# Mutating a minibinder against a C2 domain-containing protein

The target was a C2 domain-containing protein from Rhabditida.

Target sequence: MDRNGKSDPYVKLSILPERKQKFETKIIRNTLNPVYNETFLFAIPFNELQSKSLLMVVFDYDRLSKDDKMGQIVVPLDSIDFGQTTDLDRALCRPERDDDKDCRLGDICFSTRYRPATGTITLTIMEARNLKKMDVGGSSGRQLKILD

Starting binder sequence: DKEYQEGYQEFAEVLAKPTEKNQKTAAEGFIIVLNKMKVGADKGSLMANALSKLSKKVRKIFKKQVKKAYKKGKISKKMFNILMNVLKEAAAQ

In silico complex, binder last:
């Protein structure tokens, strides 16, 4: 059943390349502009930062079927500021070929800080905005049209 | 040390979150990092002070993760003993 063009978005978080330290935000129902304000802590020793990245994937929760991916972003861990919290606002992208990467899937607002003494990254997922709803036939707002 | 105190306090705040899955994941990662960085007993009282602010239920989750990490060989016996003493001190506060 359609939800008035809205989604139930949540964010899955993990550390690449191993896909370890997986976290999920809560699910915000019936919105394309979810507000989370949830904080997560990742444990990465200083000498491992340059080999790892933070993956954020926004999903549309569906109780009855597989959740649809709404967009993602990858943040290299060596780009995170030490000693202060940095607020970031970044476009969500489709994970595809680099020759026509689509990064118009909404925005995610988050903050980061790395503490070398404890080997920890504090990530706060504040909100996402203007998310694009995925329908059953894909993102083009259709049905499977008879194009064959 | 101020950086350790702030870091342990921040970890405790994250552990106070409502979802048990996220608590287990954060604890597991933190325990492994402490072992990789060879954190000694000299910072134990700062960690105990931070953990003492958590509920008994949340500290029990952390304790289970410490035992699990040791049983799986992810942390040394020395680190296991340090963390168990930290938890004992935190419970006494």
């Amino acid at each position: 059943m359609d939800r008035n063009g809205k989604s139930d978005p949540y964010v899955k978080l993990s550390i690449l390349p191993e896909r370890k330290q997986k976290f999920e935000t809560k699910i915000i129902r019936n919105t394309l502009n979810p507000v989370y304000n949830e904080t997560f802590l990742f444990a990465i020793p200083f000498n491992e930062l340059q080999s790892k990245s933070l993956l954020m994937v926004v999903f549309d929760y569906d109780r009855l079927s597989k959740d649809d991916k709404m967009g993602q972003i990858v943040v290299p861990l060596d780009s995170i500021d030490f000693g202060q919290t940095t607020d970031l606002d970044r476009a969500l992208c489709r994970p595809e070929r680099d020759d026509d990467k689509d990064c118009r899937l909404g925005d995610i607002c988050f903050s980061t800080r790395y503490r070398p003494a404890t080997g920890t990254i504090t990530l706060t997922i504040m909100e996402a905005r203007n998310l694009k709803k995925m329908d059953v036939g894909g993102s083009s707002g259709r049905q499977l049209k008879i194009l064959d | 040390d101020k950086e350790y105190q702030e870091g342990y306090q921040e970890f405790a705040e994250v552990l106070a979150k409502p979802t048990e899955k996220n608590q287990k994941t954060a604890a597991e990662g933190f325990i492994i990092v402490l072992n990789k960085m060879k954190v000694g007993a000299d910072k134990g009282s700062l960690m105990a002070n931070a953990l003492s602010k958590l509920s008994k239920k949340v500290r029990k989750i952390f304790k289970k993760q410490v035992k699990k990490a040791y049983k799986k060989g992810k942390i040394s016996k020395k680190m296991f003993n340090i963390l168990m003493n930290v938890l004992k001190e935190a419970a006494a506060q």

The structures and binding effects described here, however plausible, were computed rather than measured.

1. The first variant combined T25D and V33I, and was predicted to fall far short of the starting design. Both positions lay on the binder's second helix, where T25 had rested against target Q21 and F23, and V33 against target A43, P45 and G119. The variant had no reliable docking pose, so there were no new contacts to read. A carboxylate beside an aromatic ring or an extra carbon in a snug site could each have been responsible. Neither mutation was kept.

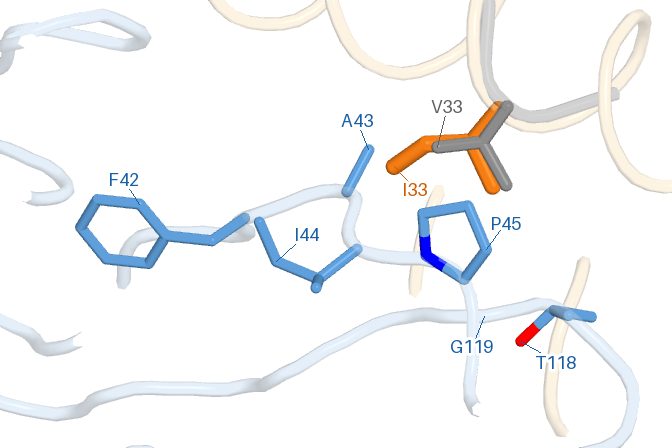
Binder V33I, laid onto the earlier design's pose near target A43, P45 and G119, with the old side chain in gray, the new one in orange and target residues in blue. Only one of the repeated predictions is pictured each time, with dashes for its possible hydrogen bonds; only those that persist from model to model count as bonds in the text.

2. G29V, set against the starting design, came out about equivalent in predicted binding. Binder G29, also on the second helix, had only grazed target Q21 and A43, whereas valine packed against both and against F42. Binder V33 also reached target T118, but binder Y4, Y8 and F30 lost their contacts with target A117, T118 and T120, respectively. The gains and losses may have cancelled, and glycine stayed.

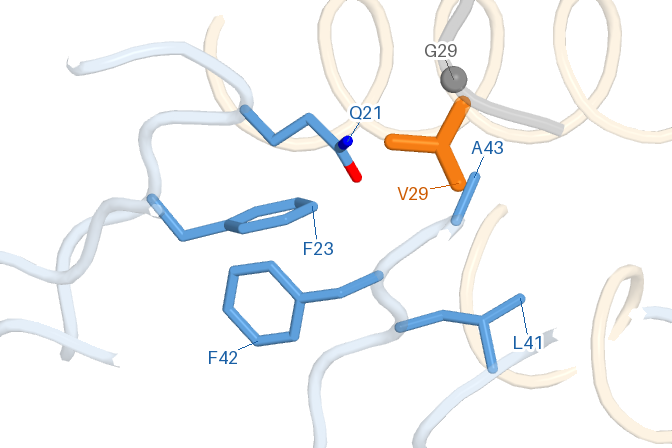
Binder G29V beside target Q21, F42 and A43.

3. The variant with E6Y and Y8R was predicted to bind far more weakly than the starting design. On the binder's first helix, E6 had formed a salt bridge with target R115 and Y8 had leaned on target T118. No convincing complex emerged afterwards. Removing an acid and adding an arginine made this helix more positive near a target arginine, which plausibly hurt, though the effects could not be separated. Both mutations were dropped.

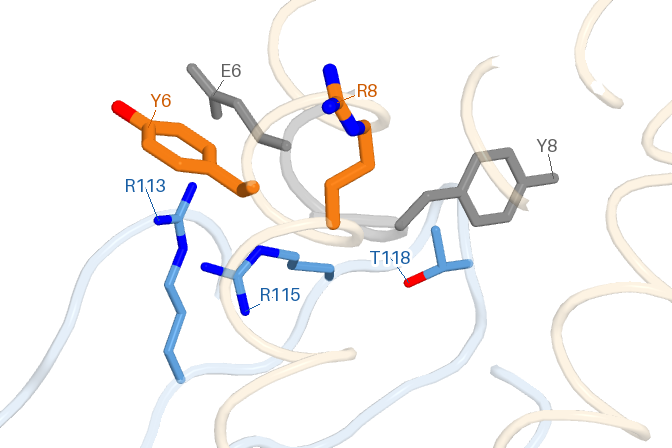
Binder E6Y and Y8R with target R113, R115 and T118.

4. With F30L, the binder was predicted to grip the target far better. The phenylalanine, in the binder's second helix, had packed against target T120. Leucine made only glancing contact with T120 and A43, while binder V14 picked up target F40. Those contacts alone hardly explained so large a gain. Perhaps the smaller, still hydrophobic side chain let the helices settle more comfortably against the target's strands. This became the best design so far.

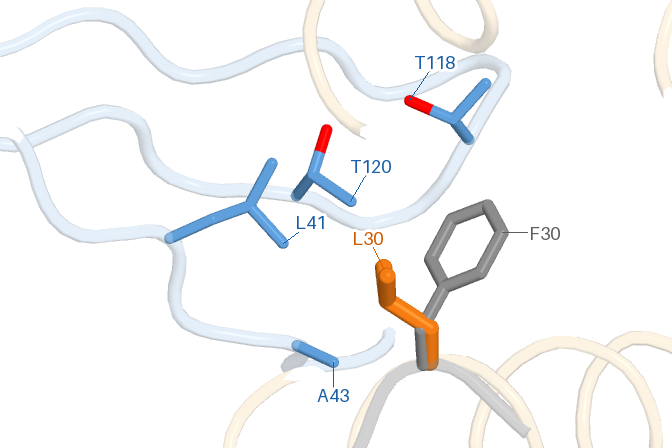
Binder F30L among target L41, A43, T118 and T120.

5. G29A probably impaired binding, judging by its prediction against the F30L design. The added methyl group met target Q21, but binder V14 lost its recently acquired contact with target F40. Alanine usually suits a helix better than glycine does, so the cost presumably lay in the fit against the target. Simple crowding was an incomplete explanation, since the larger valine had been tolerated, albeit before F30L. The mutation was not kept.

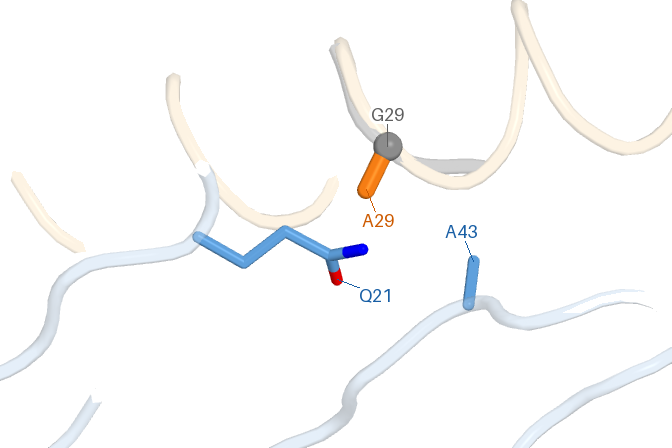
Binder G29A next to target Q21 and A43.

6. Following N22I and V33M, the binder was expected to hold the target far less tightly than the best design so far. Binder N22 had lain against target F23 and hydrogen-bonded to the backbone of target E24, a bond that an isoleucine side chain cannot make. Binder V33 had sat against target A43, I44 and P45, where a long methionine may not have fitted. The variant could not be placed with confidence, which left both explanations open, and it was discarded.

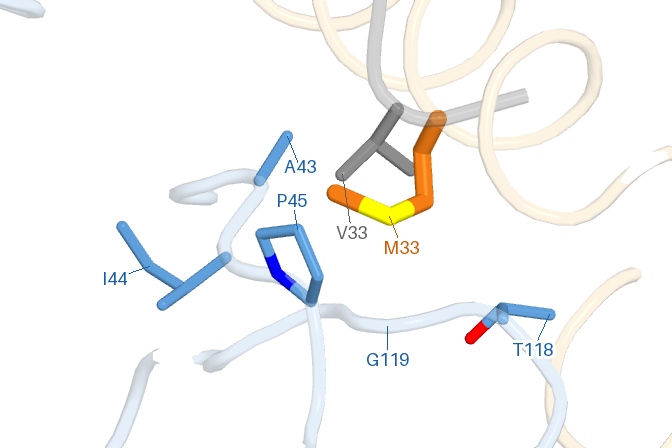
Binder V33M near target A43, I44 and P45.

7. The A26M variant outperformed the best design so far in predicted binding. Alanine at this position in the binder's second helix had touched only target F23. Methionine kept that contact and extended to target F40 and L41. Its flexible, nonpolar side chain seemed well suited to this hydrophobic patch, covering surface that a methyl group could not reach. A26M was carried forward alongside F30L.

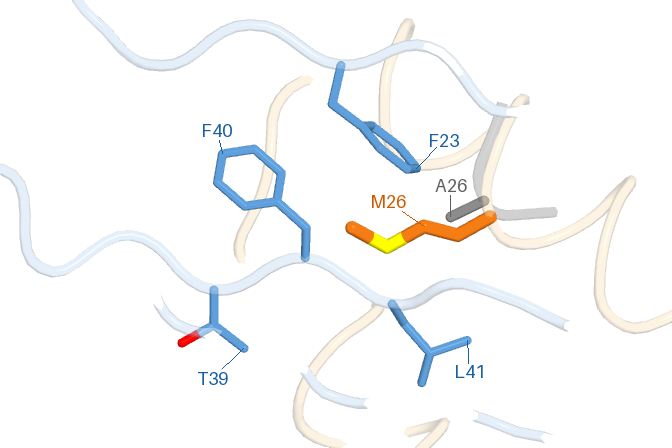
Binder A26M against target F23, F40 and L41.

8. For E10Y with T25Q, predicted binding was far weaker than for the best design so far. Binder E10 had formed a salt bridge with target R115, and had both hydrogen-bonded to and packed against target T122. Tyrosine could not supply the charge, and glutamine put a longer polar group where binder T25 had met target Q21 and F23. No trustworthy pose was found. As in variant 3, an acid facing R115 had been removed, but again a second mutation clouded the interpretation. Neither was retained.

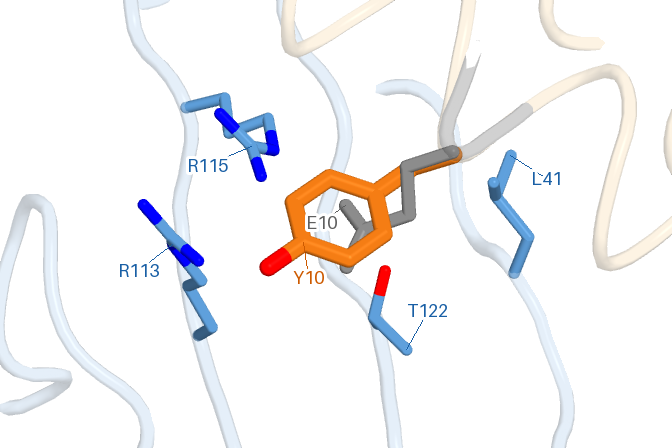
Binder E10Y, laid onto the earlier design's pose, with target R113, R115 and T122.

9. The variant carrying K17T and G29A was modelled as a weaker binder than the best design so far. Position 17, on the binder's first helix, had no lasting contact with the target as either lysine or threonine. A29 again packed against target Q21. Because G29A alone had been unfavorable in variant 5, it was the likelier cause, although an indirect effect of K17T could not be excluded. Both were left behind.

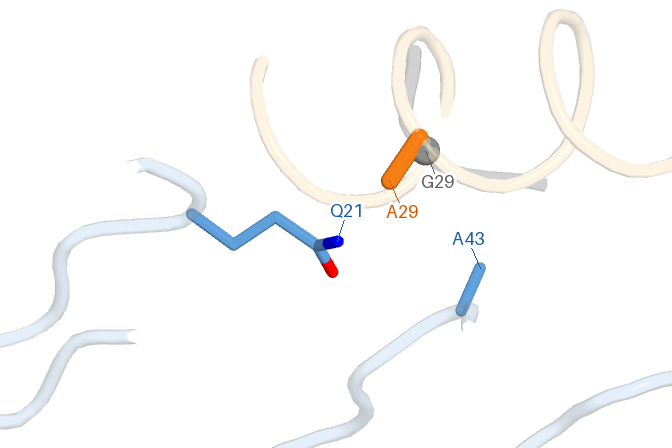
Binder G29A with target Q21 and A43.

10. With F11Y and V14I, the computed grip on the target was about the same as for the best design so far. Both lay on the binder's first helix. Tyrosine rested on target L41 just as phenylalanine had, while isoleucine kept valine's contacts with target T39 and L41 and traded F40 for T122. These conservative changes appeared to rearrange the packing without improving it, and were not adopted.

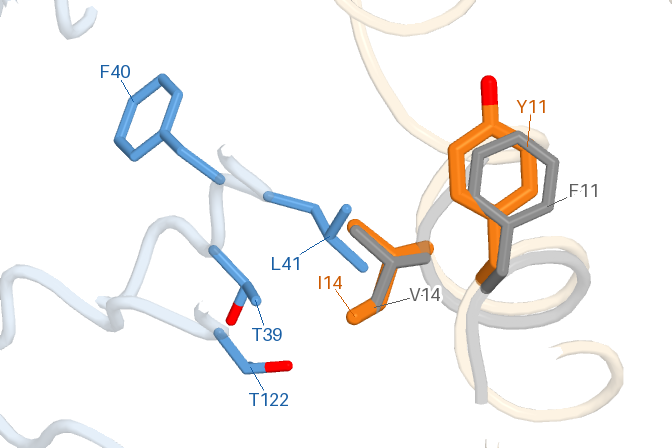
Binder V14I and F11Y over target T39, F40, L41 and T122.

11. G29F was predicted to impair binding severely relative to the best design so far. Where glycine had skimmed target Q21 and A43, the ring lay against target K20 and Q21. Farther along the helix, binder M37 gained target G119 but binder K36 lost its packing on target P45. A bulky ring against these polar loop residues may have disturbed the seating of the helix. The penalty at position 29 did not simply follow size, given valine's neutral result, but no replacement beat glycine, which remained.

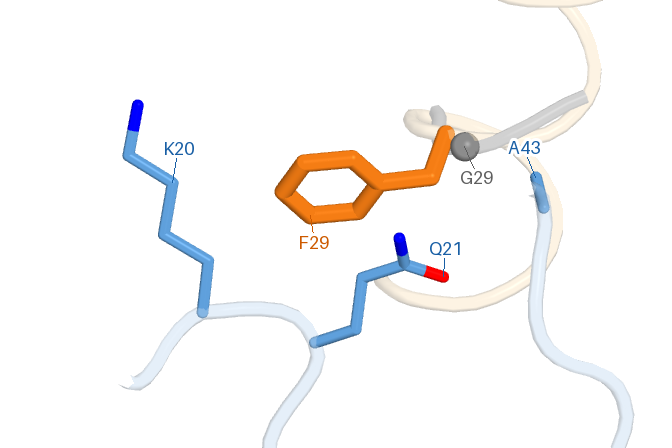
Binder G29F with target K20, Q21 and A43.

12. Following Y4H and K36P, the binder was expected to bind far less tightly than the best design so far. Binder H4 preserved tyrosine's packing on target A117 and added a hydrogen bond to that residue's backbone. Binder K36 had packed on target P45 and formed a salt bridge with target E48, whereas proline made no persistent contact. Binder M37 also lost target P45, though L30 gained target L41. Proline was the stronger suspect, as it removed the charge and tends to break helices, but it was not tested alone. The pair was rejected.

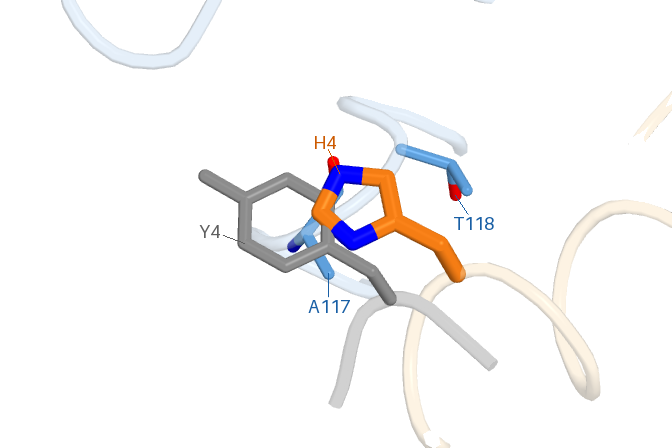
Binder Y4H beside target A117 and T118.

13. The F11G variant performed much like the best design so far in the prediction. Removing the ring left binder position 11 scarcely in contact with target L41, but binder L30 now packed against that leucine and may have compensated. Together with the tyrosine in variant 10, this suggested that F11 was not an essential anchor, despite its hydrophobic contact. With nothing gained, phenylalanine stayed.

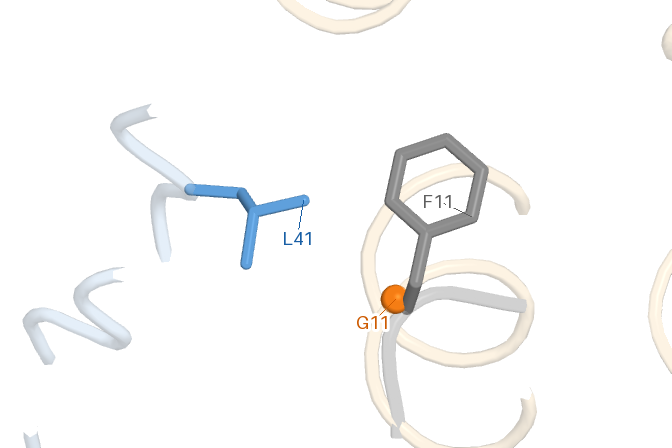
Binder F11G next to target L41.

14. For N22V with V33Y, modelled binding was far weaker than for the best design so far. Binder N22 had packed on target F23, and V33 on target A43, I44 and P45, but the variant gave no dependable pose. Every enlargement of position 33, to isoleucine, methionine or now tyrosine, had ended this way, which suggested limited room. Each had come with another mutation, however, and here the loss of the asparagine could also have been to blame. Neither change was kept.

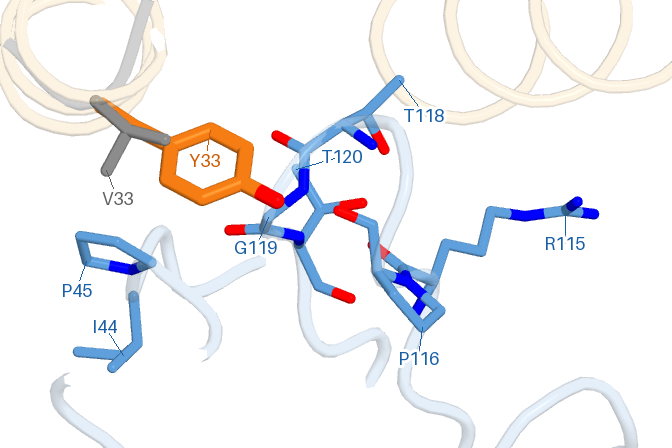
Binder V33Y, laid onto the earlier design's pose, near target I44, P45, T118 and G119.

15. The variant with P18Q and V33A was predicted to bind more tightly than the best design so far. In the loop between the binder's first two helices, P18 had made no sustained target contact, whereas glutamine hydrogen-bonded to the backbone of target T39. A33 kept target A43 and P45 while giving up I44. Binder L30 now packed on target A43 and M37 on target G119, consistent with a closer approach of the helix. Against that, binder V14 lost target L41, and binder K36 came near the like-charged target K52. The new hydrogen bond, the smaller side chain or both could have brought the gain, and both mutations were carried forward.

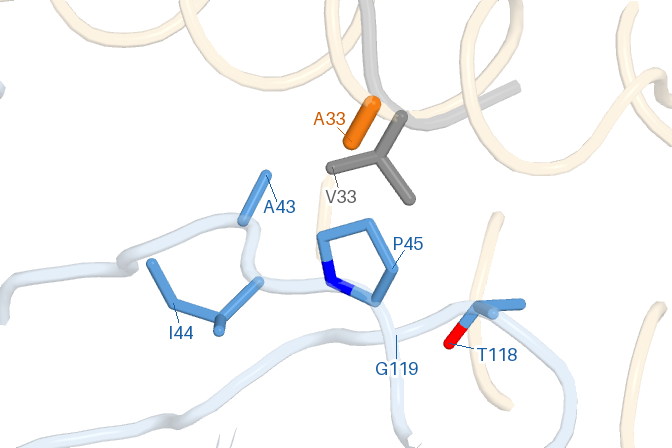
Binder V33A with target A43, I44 and P45.

16. With L30D, the binder was predicted to grip the target far worse than the best design so far. Binder L30 had packed on target A43, but aspartate lay against target F23 in a shifted pose. Binder N22 lost F23, and binder T25 lost both F23 and Q21. Burying a carboxylate on a nonpolar surface is costly, which probably drove the rearrangement. Leucine was retained.

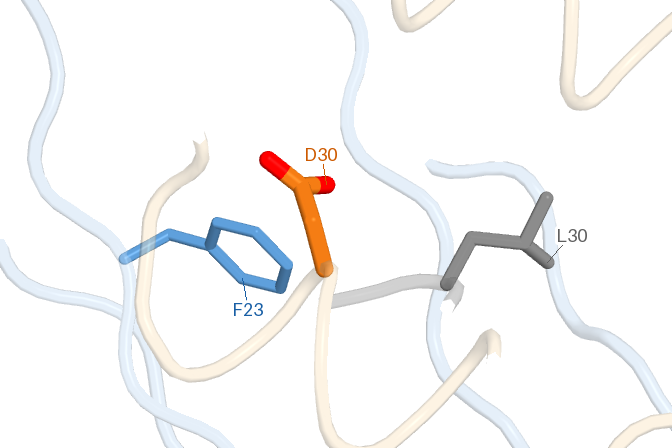
Binder L30D near target F23, with the old binder laid onto the new pose.

The best design overall was variant 15, which carried P18Q, A26M, F30L and V33A. It had a confidently modelled interface and was predicted to bind far better than the starting design.

Final binder sequence: DKEYQEGYQEFAEVLAKQTEKNQKTMAEGLIIALNKMKVGADKGSLMANALSKLSKKVRKIFKKQVKKAYKKGKISKKMFNILMNVLKEAAAQ

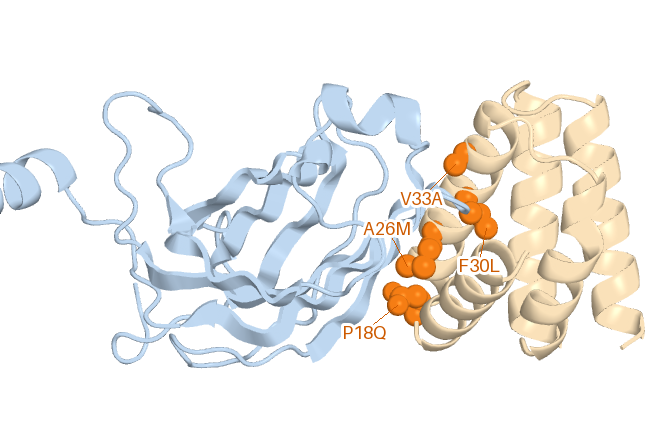
The whole final complex, with the target in pale blue, the binder in pale orange and the side chains that differ from the start as orange spheres.

For this target, the predictions favored a nonpolar, carefully sized face on the binder's second helix. Position 26 benefited from a long, flexible side chain reaching target F23, F40 and L41. Position 30, by target A43, did best with leucine, and much worse with either phenylalanine or aspartate. Glycine at 29 was never bettered, and a small residue at 33 appeared to suit target A43 and P45, though that position was never changed alone.

Around this core, the favored design kept acids at binder positions 6 and 10 for target R115, lysine at 36 for target E48, and glutamine at 18 for the backbone of target T39. Binder N22 and T25 covered target F23, and Y4, Y8 and M37 met the loop around target T118. The evidence for these came from paired mutations or contacts alone, so it was less firm. Binder position 11 was permissive, and 14 accepted isoleucine alongside F11Y. The predictions argued most clearly against a charge at 30 and alanine or phenylalanine at 29, and more tentatively against bulk at 33, proline at 36 and removing the acids that faced target R115.